Reading a nanobody interface on thioredoxin

The target is a thioredoxin from Bacillota: MIKIYNKDTNFEEEIKEGKVIVDFFATWCGPCRMISNVLEEISKEQEDIKILKIDVDEYDELAYKFQVMSIPTLVFYKDGKIINKKVGFCNKKELLGYFN

The starting binder is a nanobody: QVQLQESGGGLVQAGGSLRLSCAASGRTSSINRMGWYRQAPGKEREFVATIYRYGLTYYADSVKGRFTISRDNAKNTVYLQMNSLKPEDTAVYYCAARDRRSSGGGPEVSDIDYWGQGTQVTVSS

Predicted starting complex, target first:
């Protein structure tokens, strides 16, 4: 399931349980669009992985809180804990591997 | 309501360096992203680099590793340090700013809310 962060989103509740990928992106960023395609594939194949997308043009202060200094940046949560962080493009195998 | 003033352009030999500055004035509190675009004669204006108010940066592939964008928040000024310049970098360089209240945020010229007047950079071979 892919969810777009907005003003009504409770970030802490979204990352509290299970596997969550937080994707810091911008719509104009080429590598971000490539990651988005990979995330779409994962959402169709892996029902246990939630994806939360955060547009840095709308929420730059939130990106700063997570020390996101470039895009794309993916943050991997498991049961409310950050277990990995990846800056830049990676393929589906690499992405799924970050949960291990 | 926002004015952008570029400076620092000029003539430089290939392999050389220049530092561009862009000072913003007026109602700047809602500006969340500033950056640089360039336009060579006969070509479309193209994205070069951007920096968010809180320091997130992004670069066009053609300049990555050679150009560095930075920001001095106290002065409302953005800088573009251009190293290892090539003749292909010759262009008018425009400062650009995006208001966070605008919809859209792409590299398209139409998505930019404020433009400077431009500063010429010429790189000789």

Residues are numbered sequentially along each chain, not by an antibody scheme. Nothing here is measured: every structure and outcome is a computed prediction.

The target site includes Trp28 and Cys29, a largely nonpolar patch formed by Val56 and the loop from Val68 to Ile71, and the acidic Asp57, Asp60 and Glu61 near Tyr64. The binder's CDR2 spans all three regions, while CDR1 and CDR3 meet Trp28 and the acidic residues. Each trial mutates the best design so far, the incumbent, and is compared with it.

What happens with M34T/Y52F, in CDR1 and CDR2?

Result: The pair is predicted to bind better and becomes the incumbent. Binder Phe52 still packs against target Trp28, Val56 and Asp57, but lacks the hydroxyl that bonded to Asp57. New hydrogen bonds join binder Asn32 to target Asp57 and the binder's Gly105 backbone to target Thr27. Position 34 has no steady target contact before or after, but neither mutation can be credited alone.

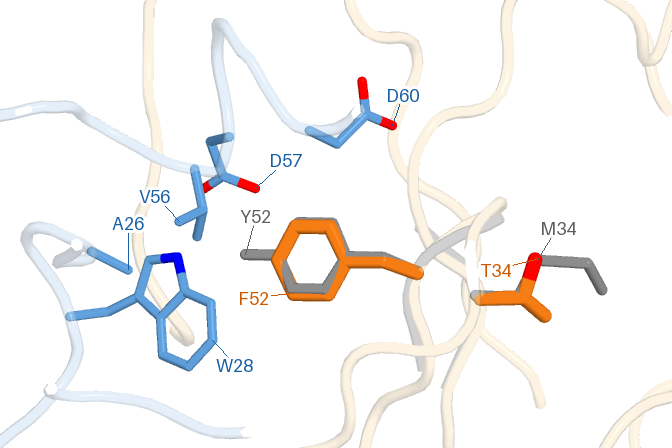
M34T/Y52F near target Trp28, Val56 and Asp57, with old side chains gray, new ones orange and target residues blue. In every panel, a dashed line is a polar contact in that particular model; a bond that most other predictions lack is treated as absent in the text.

What does removing a hydroxyl with Y54F do in CDR2?

Result: Predicted binding is essentially unchanged, and the incumbent stays. Either ring rests against target Asp60, Glu61 and Tyr64, suggesting that the hydroxyl adds little. The bond from binder Gly105 to target Thr27 disappears without evident cost.

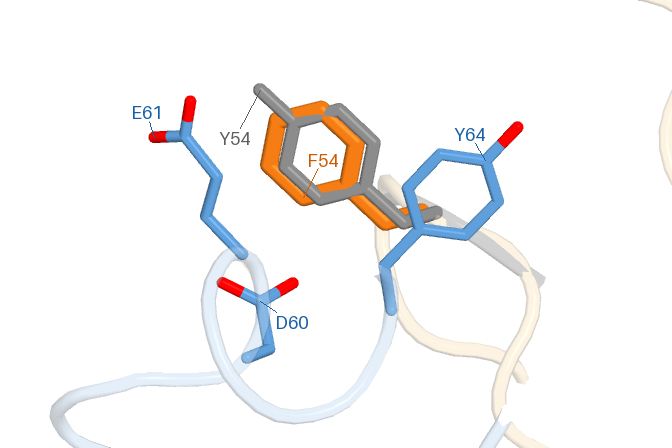
Y54F beside target Asp60, Glu61 and Tyr64.

How does R33W/Y58V, adding a ring to CDR1 and taking one from CDR2, fare?

Result: It is strongly disfavored by the calculation. Binder Arg33 lay against target Trp28 and formed a salt bridge with Asp57, while binder Tyr58 covered target Trp28, Cys29 and Ile71. The variant cannot be placed reliably, and the two mutations' effects cannot be separated.

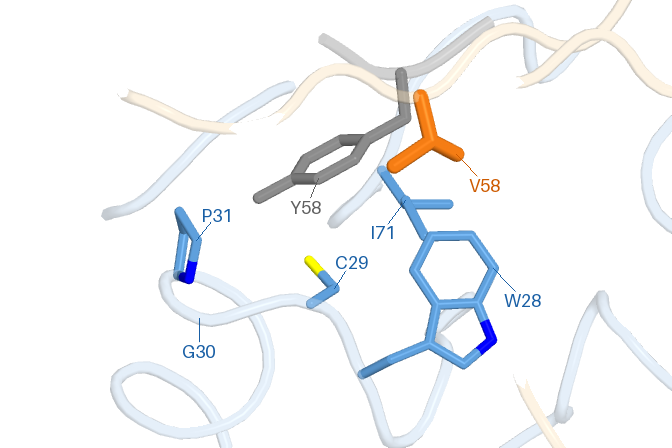
Y58V with target Trp28, Cys29 and Ile71.

What if L56D puts a charge in CDR2?

Result: Predicted binding is far weaker. Binder Leu56 nestled against target Val56 and the loop from Val68 to Ile71. The variant has no dependable pose, plausibly because burying a carboxylate in this nonpolar patch strips away its water with little in return.

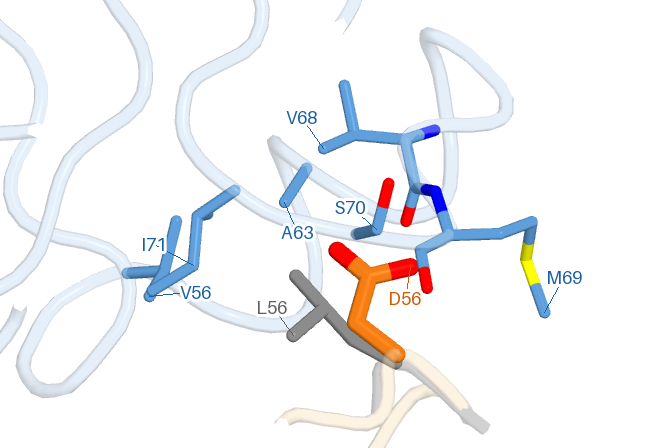
L56D laid onto the earlier pose, near target Val56, Val68 and Ile71.

And the same charge two residues along, with Y58D?

Result: This variant is predicted to bind far worse. The binder loses the ring that met target Trp28, Cys29 and Ile71, and no clear binding arrangement emerges. A short, charged side chain is probably a poor substitute for that broad surface.

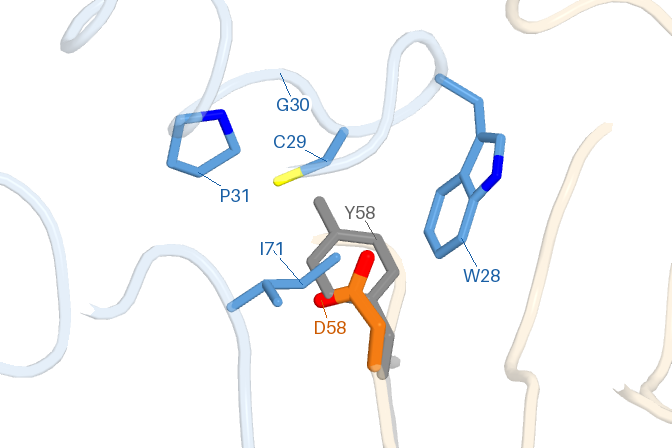
Y58D with target Trp28, Cys29 and Ile71.

What comes of N32L, which swaps an amide for a hydrocarbon in CDR1?

Result: Predicted binding is improved, and the mutation is carried forward. Binder Asn32 hydrogen-bonded to the backbone and side chain of target Asp57, whereas leucine packs against target Asp57 and Asp60. Binder Arg53 gains a salt bridge to target Glu61, while binder Arg98 loses its packing on target Asp57 and its bridge to Glu58. The new contacts apparently outweigh the old: even acidic residues offer carbon atoms to pack against.

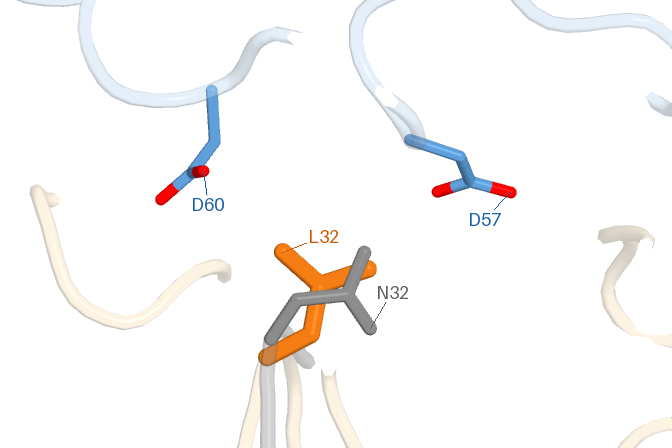
N32L beside target Asp57 and Asp60.

How does a small branched side chain do in CDR2, with Y54V?

Result: Predicted binding is reduced. Valine still touches target Asp60 and Tyr64 but no longer Glu61, and binder Arg53 loses a salt bridge to target Asp60. Since phenylalanine is tolerated here, the reach of the ring seems to matter.

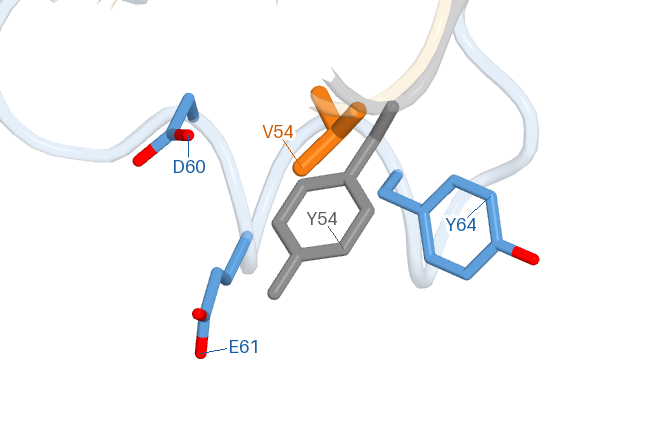
Y54V beside target Asp60, Glu61 and Tyr64.

What about enlarging a CDR2 side chain with T57Y?

Result: The calculation disfavors it. Both residues make the same backbone-to-backbone hydrogen bond with target Met69, so the contacts do not explain the difference.

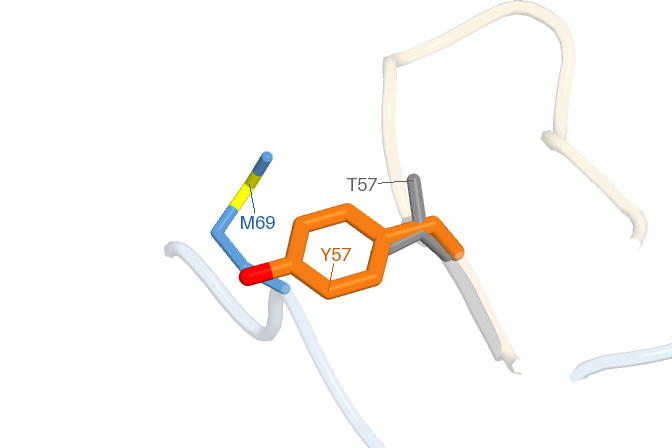
T57Y next to target Met69.

What does P107M do in CDR3?

Result: Predicted binding is stronger, making this the incumbent. Proline and methionine both lie against target Trp28. The longer, flexible methionine may fit the indole ring more closely, though no new contact partner appears.

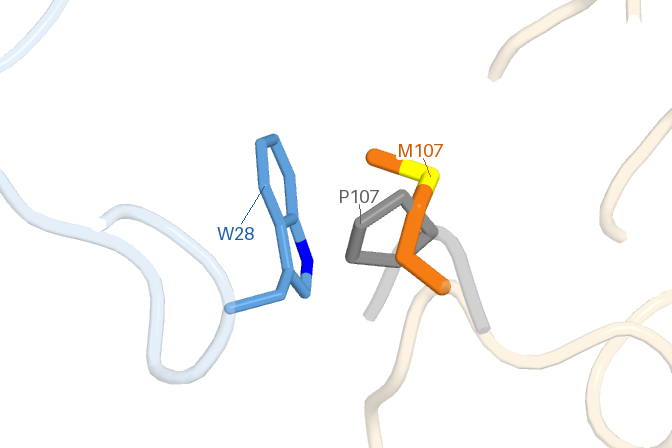
P107M next to target Trp28.

What if L32V shortens the CDR1 leucine?

Result: The variant is predicted to bind worse. Valine only grazes target Asp57 and Asp60, where leucine packed, and the bridge from binder Arg53 to target Glu61 is lost. Being nonpolar seems insufficient without the length to reach the surface.

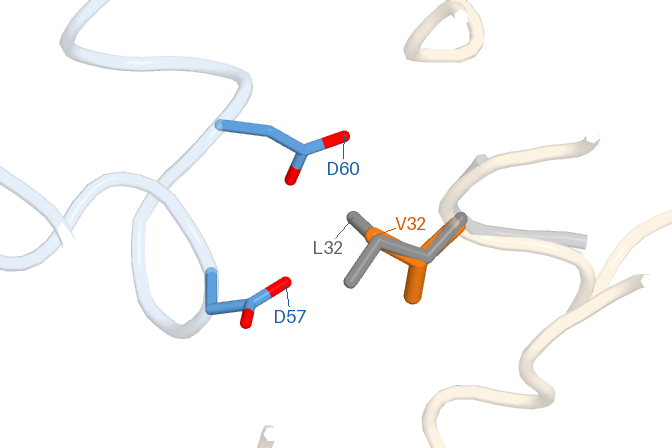
L32V beside target Asp57 and Asp60.

How does R33K, exchanging one positive residue for another, compare?

Result: Predicted binding is weaker. Lysine preserves the salt bridge with target Asp57 but gives up the contact with Trp28. Arginine, whose flat charged group can lie against a ring, appears to do two jobs here.

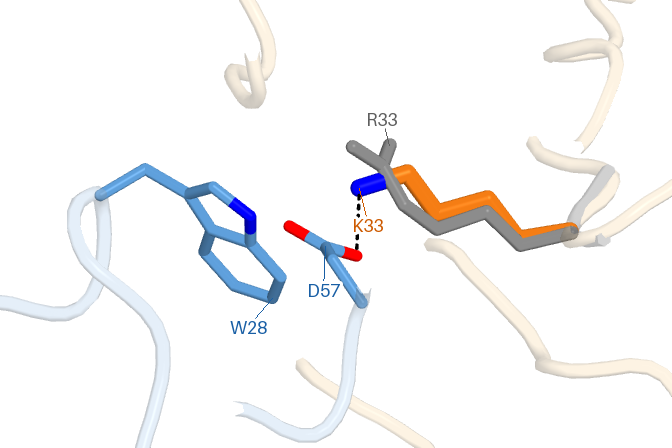
R33K with target Trp28 and Asp57.

What happens when Y58N brings in a neutral polar side chain?

Result: Predicted binding is greatly reduced. In this incumbent, binder Tyr58 contacts target Trp28 and Cys29, while asparagine reaches only Trp28. Binder Arg33 also loses its packing on that tryptophan, although binder Arg100 gains a bridge to target Glu61. Taken with Y58D, this suggests that losing the large ring is costly even without adding a charge.

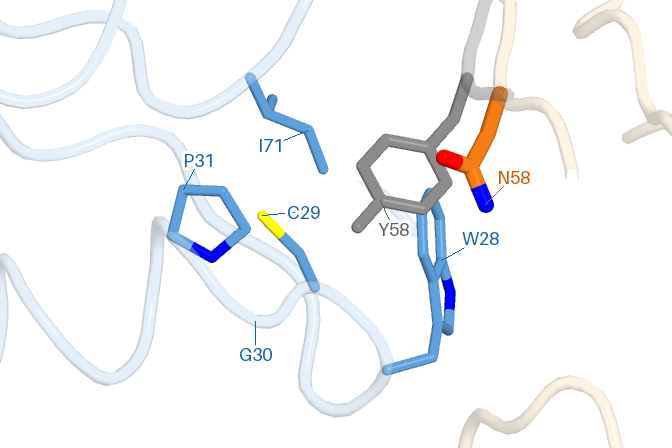
Y58N with target Trp28 and Cys29.

What does L32N, restoring the original residue, do now?

Result: It is disfavored by the calculation. The hydrogen bonds to target Asp57 return, as does the one from binder Gly105 to target Thr27. However, the leucine packing goes, and binder Arg53 loses its bridges to target Asp60 and Glu61. Leucine may help partly by supporting that arginine's placement.

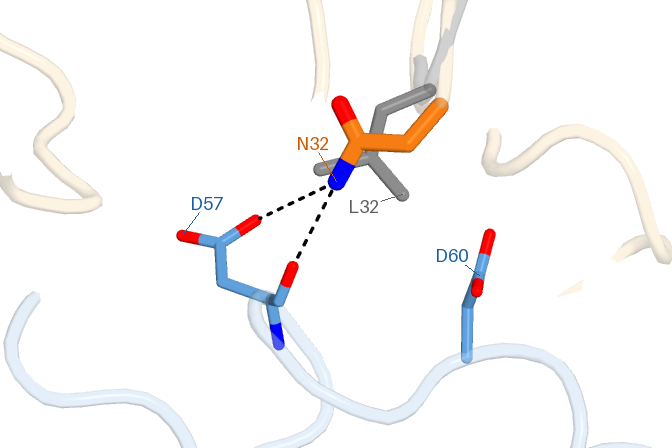
L32N beside target Asp57 and Asp60.

What is the effect of R100H in CDR3?

Result: Predicted binding is about the same, so the incumbent keeps its arginine. Histidine makes no lasting target contact in place of the salt bridge to target Asp60. That bridge seems to contribute little, perhaps because binder Arg53 also pairs with this aspartate.

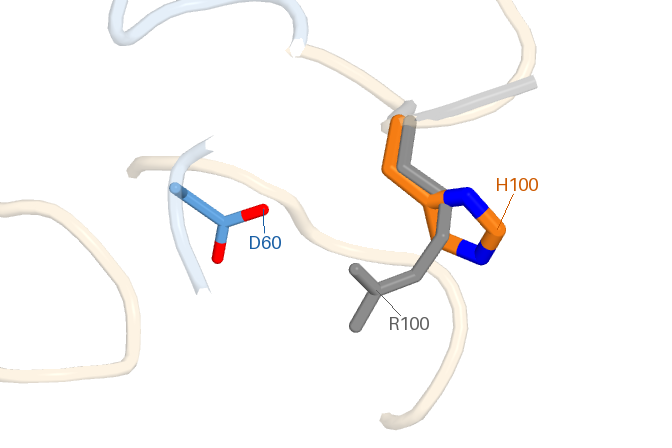
R100H near target Asp60.

How do two conservative CDR2 mutations, R53K/L56V, fare together?

Result: The pair is predicted to bind much worse. Binder Arg53 bridged to target Asp60 and Glu61, but lysine merely brushes Asp60. Of the target patch that leucine covered, valine retains only Ser70. Nearby, binder Phe52 gains contact with target Asp60 as binder Leu32 loses it, and binder Thr57 adds a hydrogen bond to the target's Met69 backbone. Either mutation, or both, could be responsible.

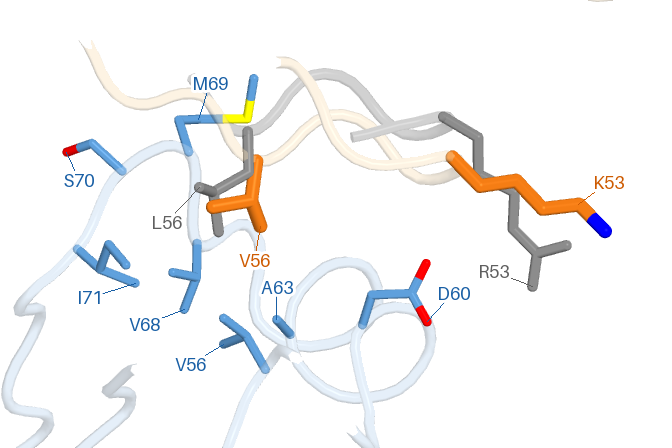
R53K/L56V with target Val56, Asp60 and Val68 through Ile71.

What if R33L makes this CDR1 position nonpolar?

Result: The calculation strongly disfavors it. Arginine engaged target Trp28 and Asp57, and with leucine the binder's placement becomes uncertain. Lysine's milder penalty suggests that the positive charge matters considerably.

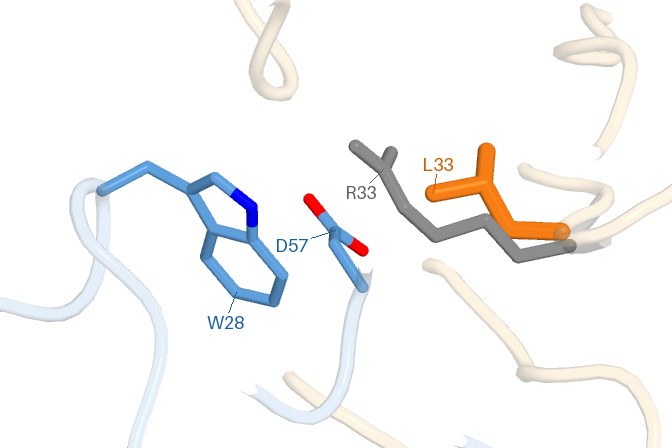
R33L laid onto the earlier pose, with target Trp28 and Asp57.

What follows from Y54R/G106L, in CDR2 and CDR3?

Result: Predicted binding is much weaker. Binder Tyr54 lay against target Asp60, Glu61 and Tyr64, and binder Gly106 skimmed target Trp28 and Asp57. Arginine might seem suited to acidic neighbors, but no trustworthy pose emerges, and the lost ring cannot be separated from the added bulk in CDR3.

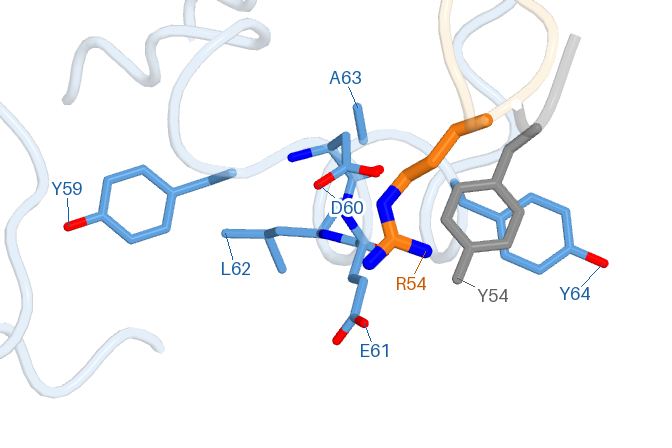
Y54R laid onto the earlier pose, near target Asp60, Glu61 and Tyr64.

How does G106F fare on its own?

Result: It is predicted to bind far worse. Phenylalanine packs against target Trp28, which glycine hardly touched, so the contacts do not account for the loss. The loop may need glycine's small size or backbone freedom.

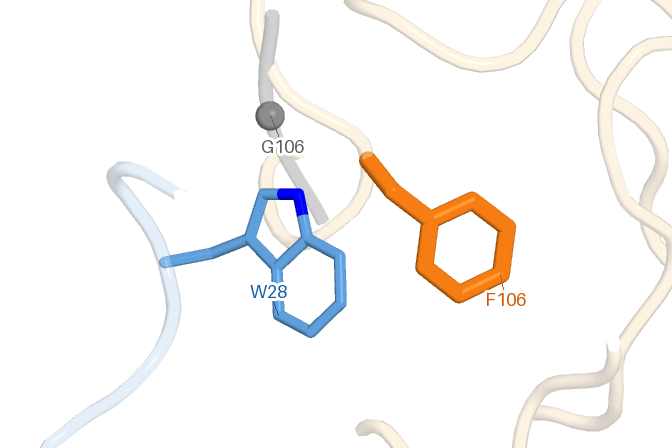
G106F next to target Trp28.

What about relocating an aromatic ring within CDR2, with L56Y/Y58M?

Result: Predicted binding is sharply reduced. The mutations replace the leucine against the target's nonpolar patch and the ring against target Trp28 and Cys29, and no reliable pose results. Shape may matter as much as hydrophobicity, though neither mutation is tested alone.

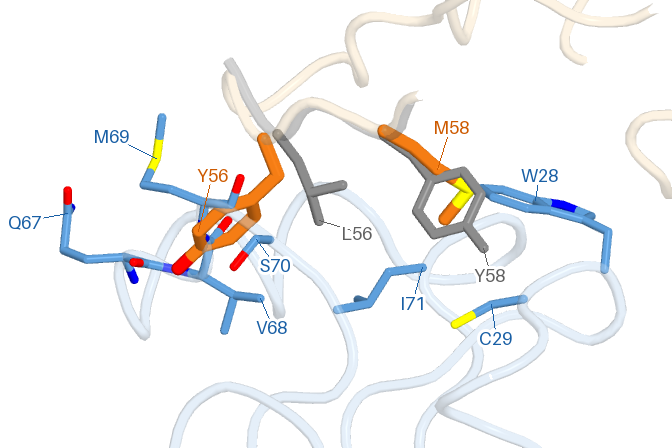
L56Y/Y58M laid onto the earlier pose, with target Trp28, Cys29 and Val68 through Ile71.

The best design overall carries N32L/M34T/Y52F/P107M. It is predicted to bind far better than the start, with a confidently modelled interface.

Its sequence is: QVQLQESGGGLVQAGGSLRLSCAASGRTSSILRTGWYRQAPGKEREFVATIFRYGLTYYADSVKGRFTISRDNAKNTVYLQMNSLKPEDTAVYYCAARDRRSSGGGMEVSDIDYWGQGTQVTVSS

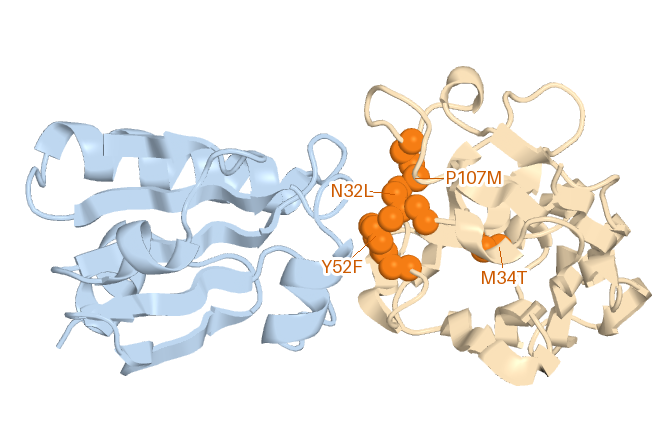
The final complex, with the target pale blue, the binder pale orange and side chains that differ from the start as orange spheres.

The predictions favor a binder that surrounds target Trp28 with broad packing surfaces: Tyr58, Met107, a ring at 52, and Arg33, which also pairs with target Asp57. Phe52 is favored together with Thr34, and their separate effects are unknown. Against the target's nonpolar patch, the preference is for leucine at binder position 56, with Thr57 beside it making a backbone hydrogen bond.

At the target's acidic patch, the predictions favor packing as well as charge: binder Leu32 for reach, tyrosine or phenylalanine at 54, and Arg53 bridging to target Asp60 and Glu61. The binder's Tyr54 hydroxyl and Arg100 salt bridge appear dispensable. The calculation disfavors small polar residues at binder position 58, aspartate at 56, lysine or leucine at 33, valine at 32 or 54, and bulky rings at 57 or 106.